Client: What surface does this nanobody cover on its target, a Bet v I/Major latex protein domain-containing protein from Pentapetalae?

Target: MGVTSYVHESKTVVAPEKMFKALIIDSHNLIPKIAPEGIKNIVFIEGDGSVGSIKQTNFADGGHLKWMKHRIDAIDSEKLYCKYTLIESEPSFQKVECVVYEVKFEASGDGGCVCKMSSEYHSKEGVELEEEEIKKGKDKALGLFKVVEEHLIANPNY

Starting nanobody: QVQLVETGGGLVQPGGSLRLSCTASGFTFSDYIMNWVRQAPGKGLEWLSGIDDLGGSISYADSVKGRFTISRDNAKNTLYLQMNSLQPDDTAVYFCAREDFPDGLIPSARIDYWGQGTQVTVSS

Predicted complex (target, then binder):
Amino acid sequence: MGVTSYVHESKTVVAPEKMFKALIIDSHNLIPKIAPEGIKNIVFIEGDGSVGSIKQTNFADGGHLKWMKHRIDAIDSEKLYCKYTLIESEPSFQKVECVVYEVKFEASGDGGCVCKMSSEYHSKEGVELEEEEIKKGKDKALGLFKVVEEHLIANPNY
Amino acid sequence: QVQLVETGGGLVQPGGSLRLSCTASGFTFSDYIMNWVRQAPGKGLEWLSGIDDLGGSISYADSVKGRFTISRDNAKNTLYLQMNSLQPDDTAVYFCAREDFPDGLIPSARIDYWGQGTQVTVSS
Repeated sequence: MGVTSYVHESKTVVAPEKMFKALIIDSHNLIPKIAPEGIKNIVFIEGDGSVGSIKQTNFADGGHLKWMKHRIDAIDSEKLYCKYTLIESEPSFQKVECVVYEVKFEASGDGGCVCKMSSEYHSKEGVELEEEEIKKGKDKALGLFKVVEEHLIANPNY
Repeated sequence: QVQLVETGGGLVQPGGSLRLSCTASGFTFSDYIMNWVRQAPGKGLEWLSGIDDLGGSISYADSVKGRFTISRDNAKNTLYLQMNSLQPDDTAVYFCAREDFPDGLIPSARIDYWGQGTQVTVSS
């Protein structure tokens, strides 16, 4: 069982508190509305968003991937920080046991935000992630960040 | 340019078999989840089967489970659908479809490219 980690940064003109709210606190309400082509809904199947809660993302119908479950491991609304783990999917993961994410939103000094995210891939027993798979994961690590950013710019009263 | 080209369709009698192929170009085929989807005359799209990037995870719709087999050959950039025990209600245009999965902060999964389709007609 191996562990492979990546770090990403992304900048936006949107304030850190708004990005944290949209992507972490309110994502289950917001994201299905602004990205319905990829996401049918996001529901808590355990808890209400506090530590230990399990959030299920149900993907849009018509593809191989059906859903994923993430567990909230830590959340700090004052530091704008969240740690959460991808624990299960349908169909089941082939190469990873889990993926641990940490994200923090920091003020950039111009009213905007720097989003710092780390991803920690825990491979299954006897499996090695290849370098090209690692690079591909890095390119996709922020998911729907740009979609959320565009929405918040267009809707400043959010 | 991303291209997906389906071949292998045609006219077949009930109970017959066909093997569809989808040749991919313009992207790294082994990085993507691939799907077969069909559209019968006057009907909406029906997802049939999906296969992950390396072929280890496979899924089927109940309507085709046991009769259809999806496979891929990443060395040939080709997706396959073996269709057995075909019946008239399998008559449709069959599409190869690429599924993009940007995961991470907020994951999503969507079909982002389709082939032109190949016609399958099951008739006596």

Consultant: It covers several loops and a largely hydrophobic surface formed by helices and strands. The structures and binding effects, however believable, are computed rather than measured. Numbering is sequential along each chain, with no antibody scheme.

Client: Does G50N, in CDR2, reduce binding?

Consultant: Yes, predicted binding falls sharply. The binder's Gly50 makes a backbone hydrogen bond to target His64, whereas the mutant has no reliable pose. There may be no room for a side chain.

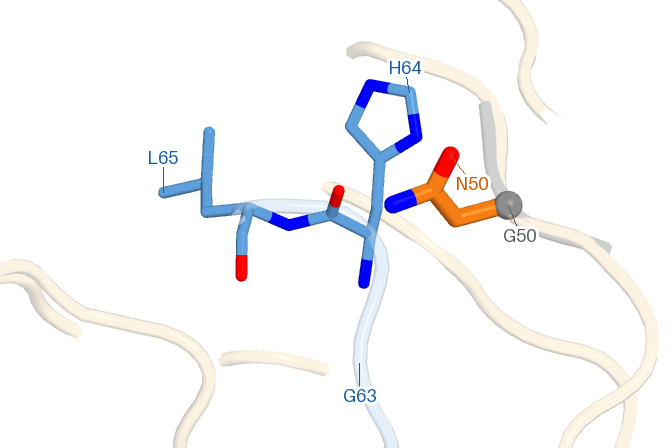
G50N beside target Gly63, His64 and Leu65, with old side chains gray, new ones orange and target residues blue. Dashes in these pictures mark polar contacts in a single prediction; the text follows the consensus of the predictions, so the two can differ.

Client: Would swapping the starting design for the I33E, S108V mutant improve binding?

Consultant: No, a large predicted setback. CDR1's Ile33 rests against target His64 and Leu65, and CDR3's Ser108 against target Ile39 and Leu144. The mutant cannot be placed confidently. Burying a charge at 33 may be costly, but either edit could be responsible.

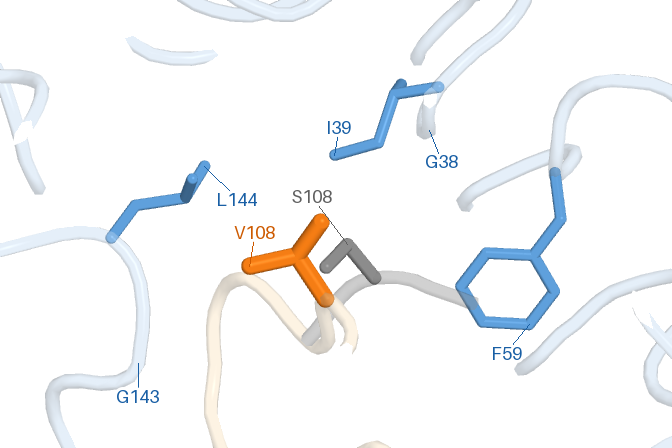
S108V near target Ile39, Phe59 and Leu144.

Client: Can you tell me if G50Q with D103Y makes a weaker binder?

Consultant: Yes, far weaker in the prediction, with no dependable pose. Glutamine may crowd target His64. CDR3's Asp103 only grazes the target beforehand, and its share is unclear.

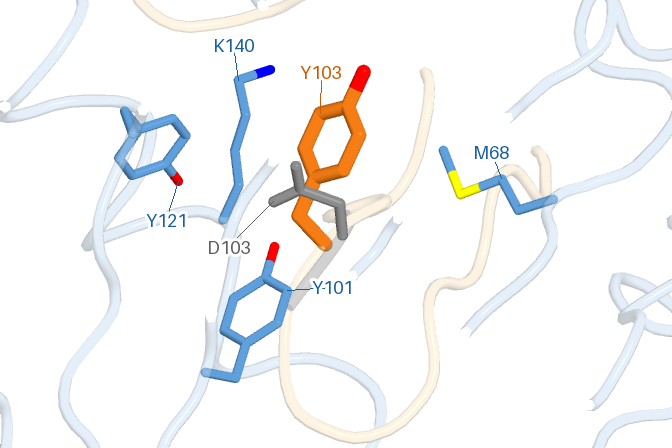
D103Y near target Tyr101, Tyr121 and Lys140.

Client: Does P107N bring about stronger binding?

Consultant: No, predicted binding roughly matches the start. CDR3's Pro107 lies against target Phe59, Met68 and His70, while asparagine merely brushes Ala141 through Leu144. New backbone hydrogen bonds to target Gln94 and Tyr101 may compensate. Proline stays.

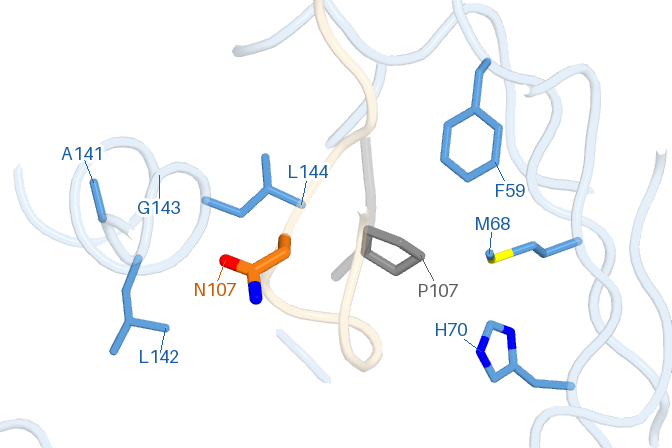
P107N among target Phe59, Met68, His70 and Leu144.

Client: Is the S57Y, F101Y mutant a weaker or stronger partner?

Consultant: Weaker, as modelled. In CDR2, Tyr57 reaches target Ser92 and Phe93 but forfeits serine's hydrogen bond to target His64. In CDR3, Tyr101 loses phenylalanine's packing against target Leu65 and Met68, a greasy spot that may not suit a hydroxyl. Either loss could account for the result.

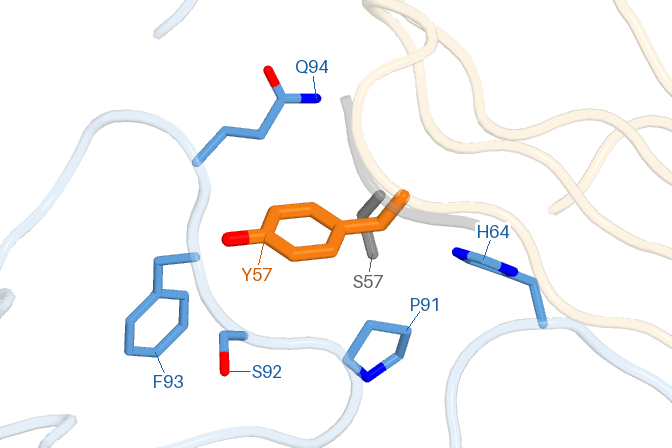
S57Y near target His64, Ser92, Phe93 and Gln94.

Client: Does I51L reduce binding?

Consultant: No, computed binding holds. Both side chains at this CDR2 position scarcely reach target His64, and the edit is not kept.

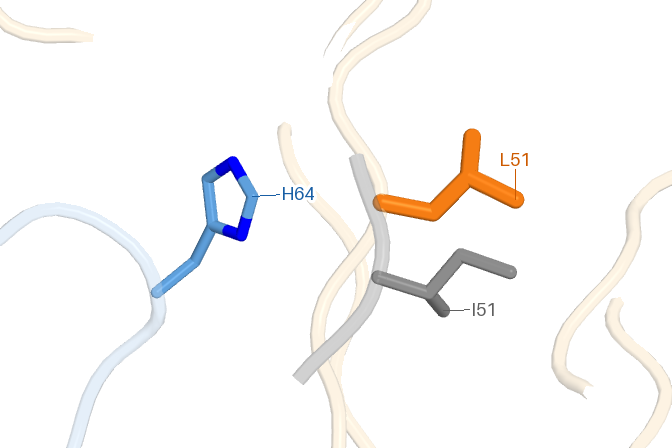
I51L beside target His64.

Client: Would the I106P mutant improve on the starting design?

Consultant: Yes, a predicted improvement, making this the best design so far. In CDR3, proline keeps isoleucine's contacts with target Ile31 and Leu144 but loses Leu23. Binder Leu105 gives up a hydrogen bond to target Tyr84, while binder Gly55 gains backbone bonds to target Gln94 and Lys95. Proline may stiffen the loop in a useful shape.

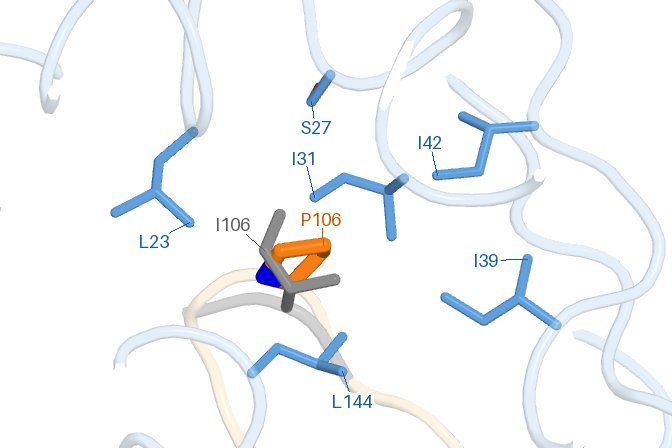
I106P among target Leu23, Ile31 and Leu144.

Client: I wonder whether adding S108V and R110G to that design makes a weaker binder.

Consultant: Yes, it is predicted to be much weaker. Valine keeps target Leu144 but loses serine's contacts with Gly38 and Ile39, and removing CDR3's Arg110 side chain loses target Glu37. The binder shifts, and its Gly55 backbone bonds disappear.

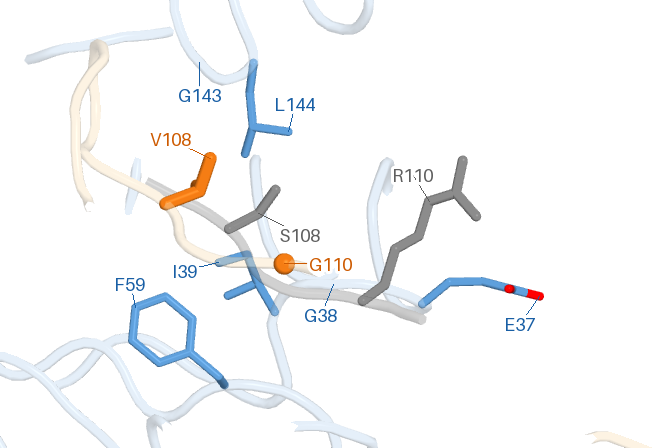
S108V and R110G near target Glu37, Gly38, Ile39 and Leu144.

Client: Does D52S give stronger binding than the best design so far?

Consultant: No, modelled binding weakens. CDR2's Asp52 hardly touches target His64, and serine gains a hydrogen bond to target Gln94. Yet the binder moves, losing its Gly55 bonds and framework Trp47's contact with target His64. Aspartate may help shape the loop.

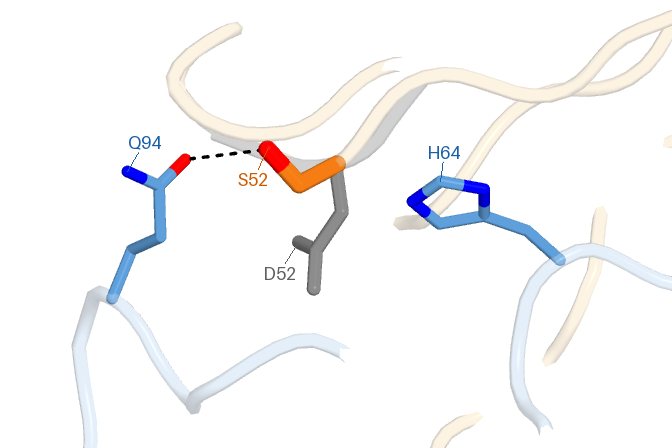
D52S beside target His64 and Gln94.

Client: Is the G50P, P102M mutant a weaker or stronger partner?

Consultant: Far weaker, the prediction suggests, and no trustworthy pose emerges. Beforehand, binder Gly50 bonds to target His64 and CDR3's Pro102 meets target Gly143. A need for glycine at 50 would fit all three replacements, though methionine may also contribute.

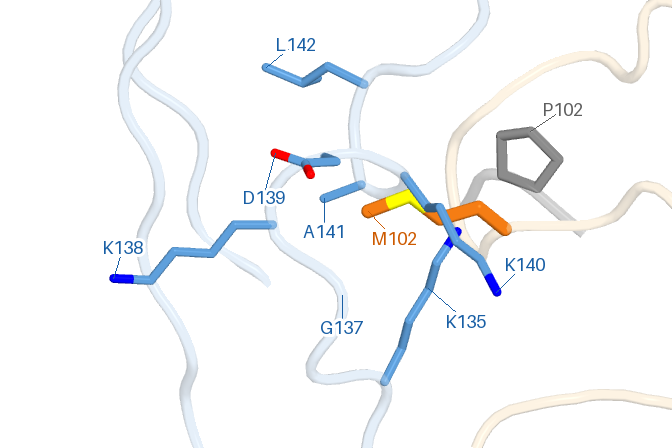
P102M near target Lys138, Asp139 and Lys140.

Client: Do Y32P and D100G reduce binding?

Consultant: Yes, they reduce predicted binding. CDR1's Tyr32 leans on target Lys140, and CDR3's Asp100 forms a salt bridge with it. Neither replacement holds a steady contact, so releasing that lysine plausibly explains the decline.

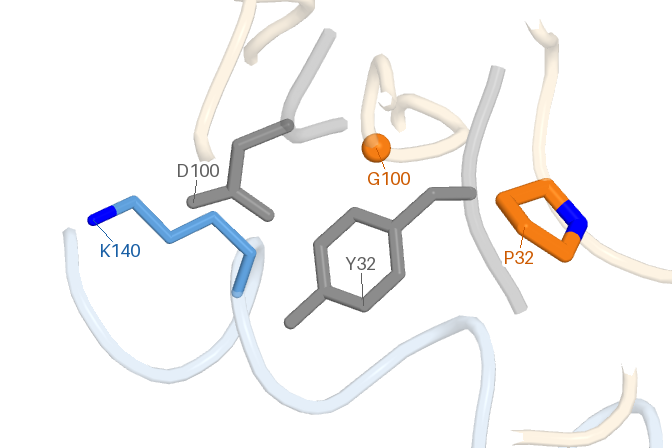
Y32P and D100G beside target Lys140.

Client: Would switching to the N35H mutant be an improvement?

Consultant: No, a severe setback is expected. CDR1's Asn35 hydrogen-bonds to the backbone of target His64, while the mutant's placement is uncertain. The bulkier ring probably fits poorly against this loop.

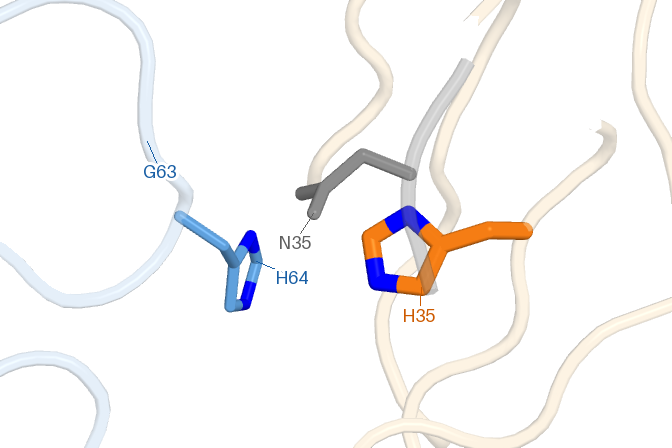
N35H beside target Gly63 and His64.

Client: Can you say whether S59R with S108D weakens the binder?

Consultant: Yes, it is computed to be weaker. CDR2's Ser59 hydrogen-bonds to target His64. Arginine bonds to that loop's backbone but brings positive charge near target Lys66. Binder Asp108 retains only target Leu144, and the pose shifts. Either charge could be unwelcome.

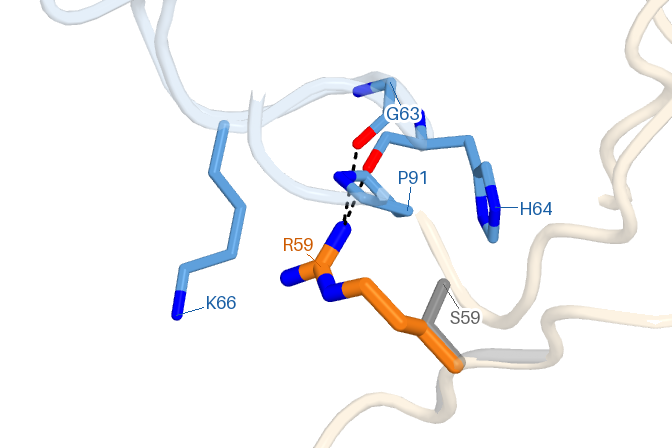
S59R near target Gly63, His64 and Lys66.

Client: Do I33N and D103Y strengthen binding?

Consultant: No, predicted binding weakens greatly. Binder Asn33 loses target Leu65 and only skims His64. In the best design so far, Asp103 hydrogen-bonds to target Tyr101 and Tyr121, whereas its replacement lies against target Gly137. Both losses could matter.

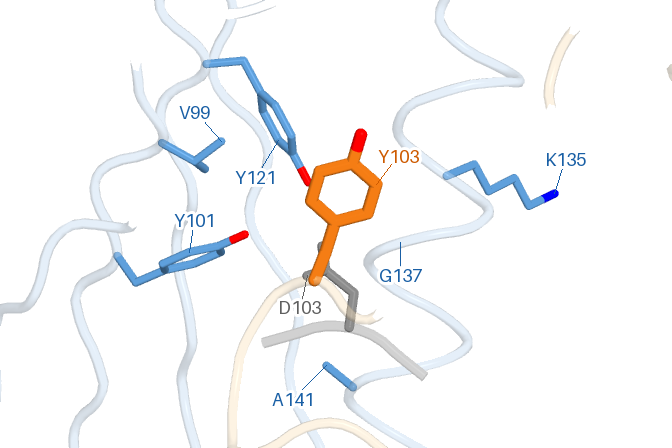
D103Y among target Tyr101, Tyr121 and Gly137.

Client: Is the P106N, S108T mutant a weaker or stronger partner?

Consultant: Weaker, by prediction. Asparagine loses proline's contact with target Ile31, threonine loses serine's with target Gly38, and the binder's Gly55 bonds vanish. A polar residue at 106 may suit this greasy patch less well, though the edits are not separated.

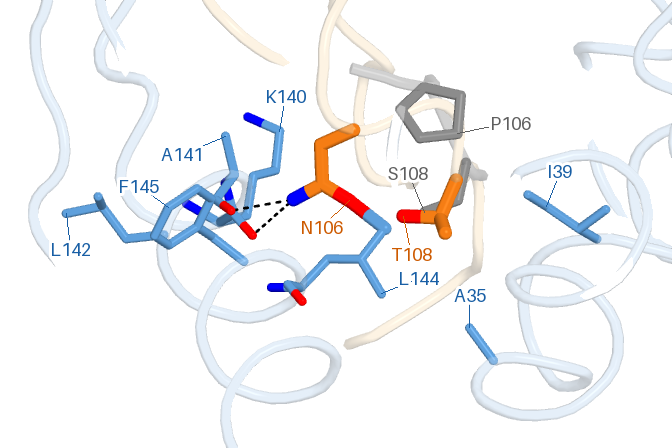
P106N and S108T near target Ile39 and Leu144.

Client: Do G55L and A109S reduce binding?

Consultant: No, they increase predicted binding, so both edits join I106P in the best design so far. CDR2's Leu55 keeps glycine's backbone bonds and adds packing against target Phe93, Val96 and Tyr121. CDR3's Ser109 loses alanine's backbone bond to target Gly38 and its packing against Phe59 and Leu65. Leucine's hydrophobic contacts may outweigh those losses, but neither edit appears alone.

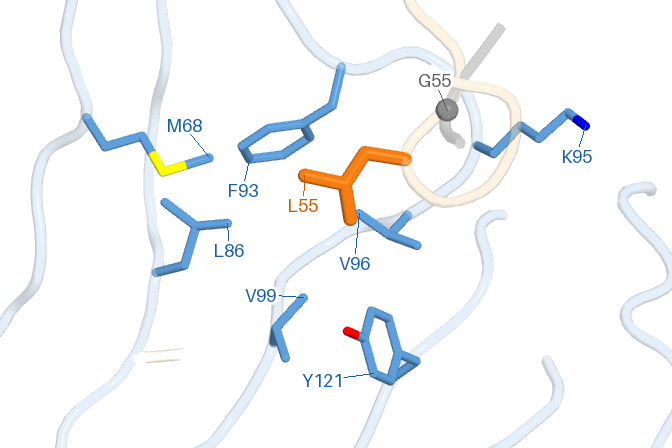
G55L among target Phe93, Lys95, Val96 and Tyr121.

Client: Would adding D53Q and E99T improve on that design?

Consultant: No, a computed setback. CDR2's Gln53 keeps aspartate's backbone bond to target Lys95 and adds a hydrogen bond to target Glu133. However, CDR3's Glu99 bonds to the backbone of target His64 and Leu65, and threonine, probably too short, makes no lasting contact. Binder Asn35 also loses its bond to that loop.

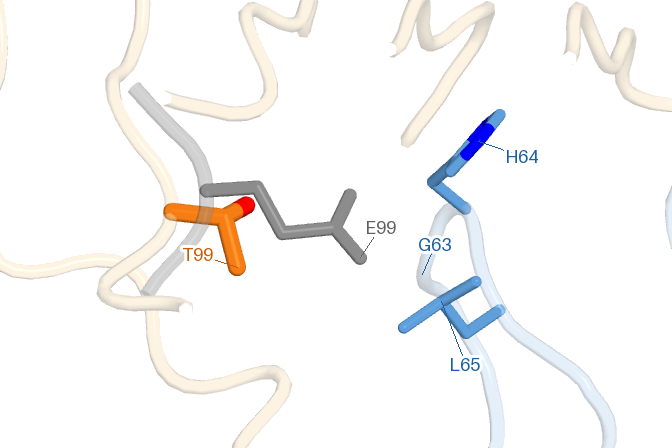
E99T beside target Gly63, His64 and Leu65.

Client: Which design is best overall?

Consultant: The one carrying G55L, I106P and A109S. It is predicted to bind far better than the start, with a confidently modelled interface.

Final nanobody: QVQLVETGGGLVQPGGSLRLSCTASGFTFSDYIMNWVRQAPGKGLEWLSGIDDLLGSISYADSVKGRFTISRDNAKNTLYLQMNSLQPDDTAVYFCAREDFPDGLPPSSRIDYWGQGTQVTVSS

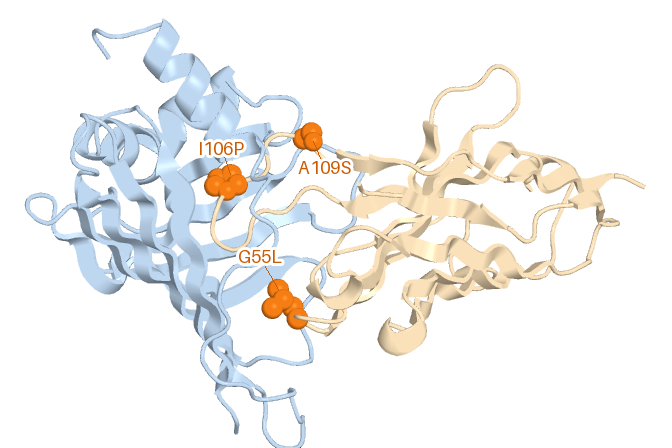
The final complex, with the target pale blue, the binder pale orange and the side chains changed by G55L, I106P and A109S as orange spheres.

Client: What does this target want from a binder?

Consultant: The predictions favor a close fit around the target's His64 loop. The binder supplies hydrophobic packing from Ile33, Trp47 and Phe101, glycine at 50, and hydrogen bonds from the compact Asn35, Ser57 and Ser59 and the longer Glu99. They also favor proline at binder position 106 against target Ile31 and Leu144, probably leucine at 55 against target Phe93, Val96 and Tyr121, and probably aspartate at 103 to bond with target Tyr101 and Tyr121.

Single edits argue against asparagine at binder position 50, histidine at 35 and serine at 52. Paired edits suggest, less firmly, avoiding polar residues at 33 or 106, positive charge near target Lys66, larger side chains at 108, and shortening Glu99 or Arg110.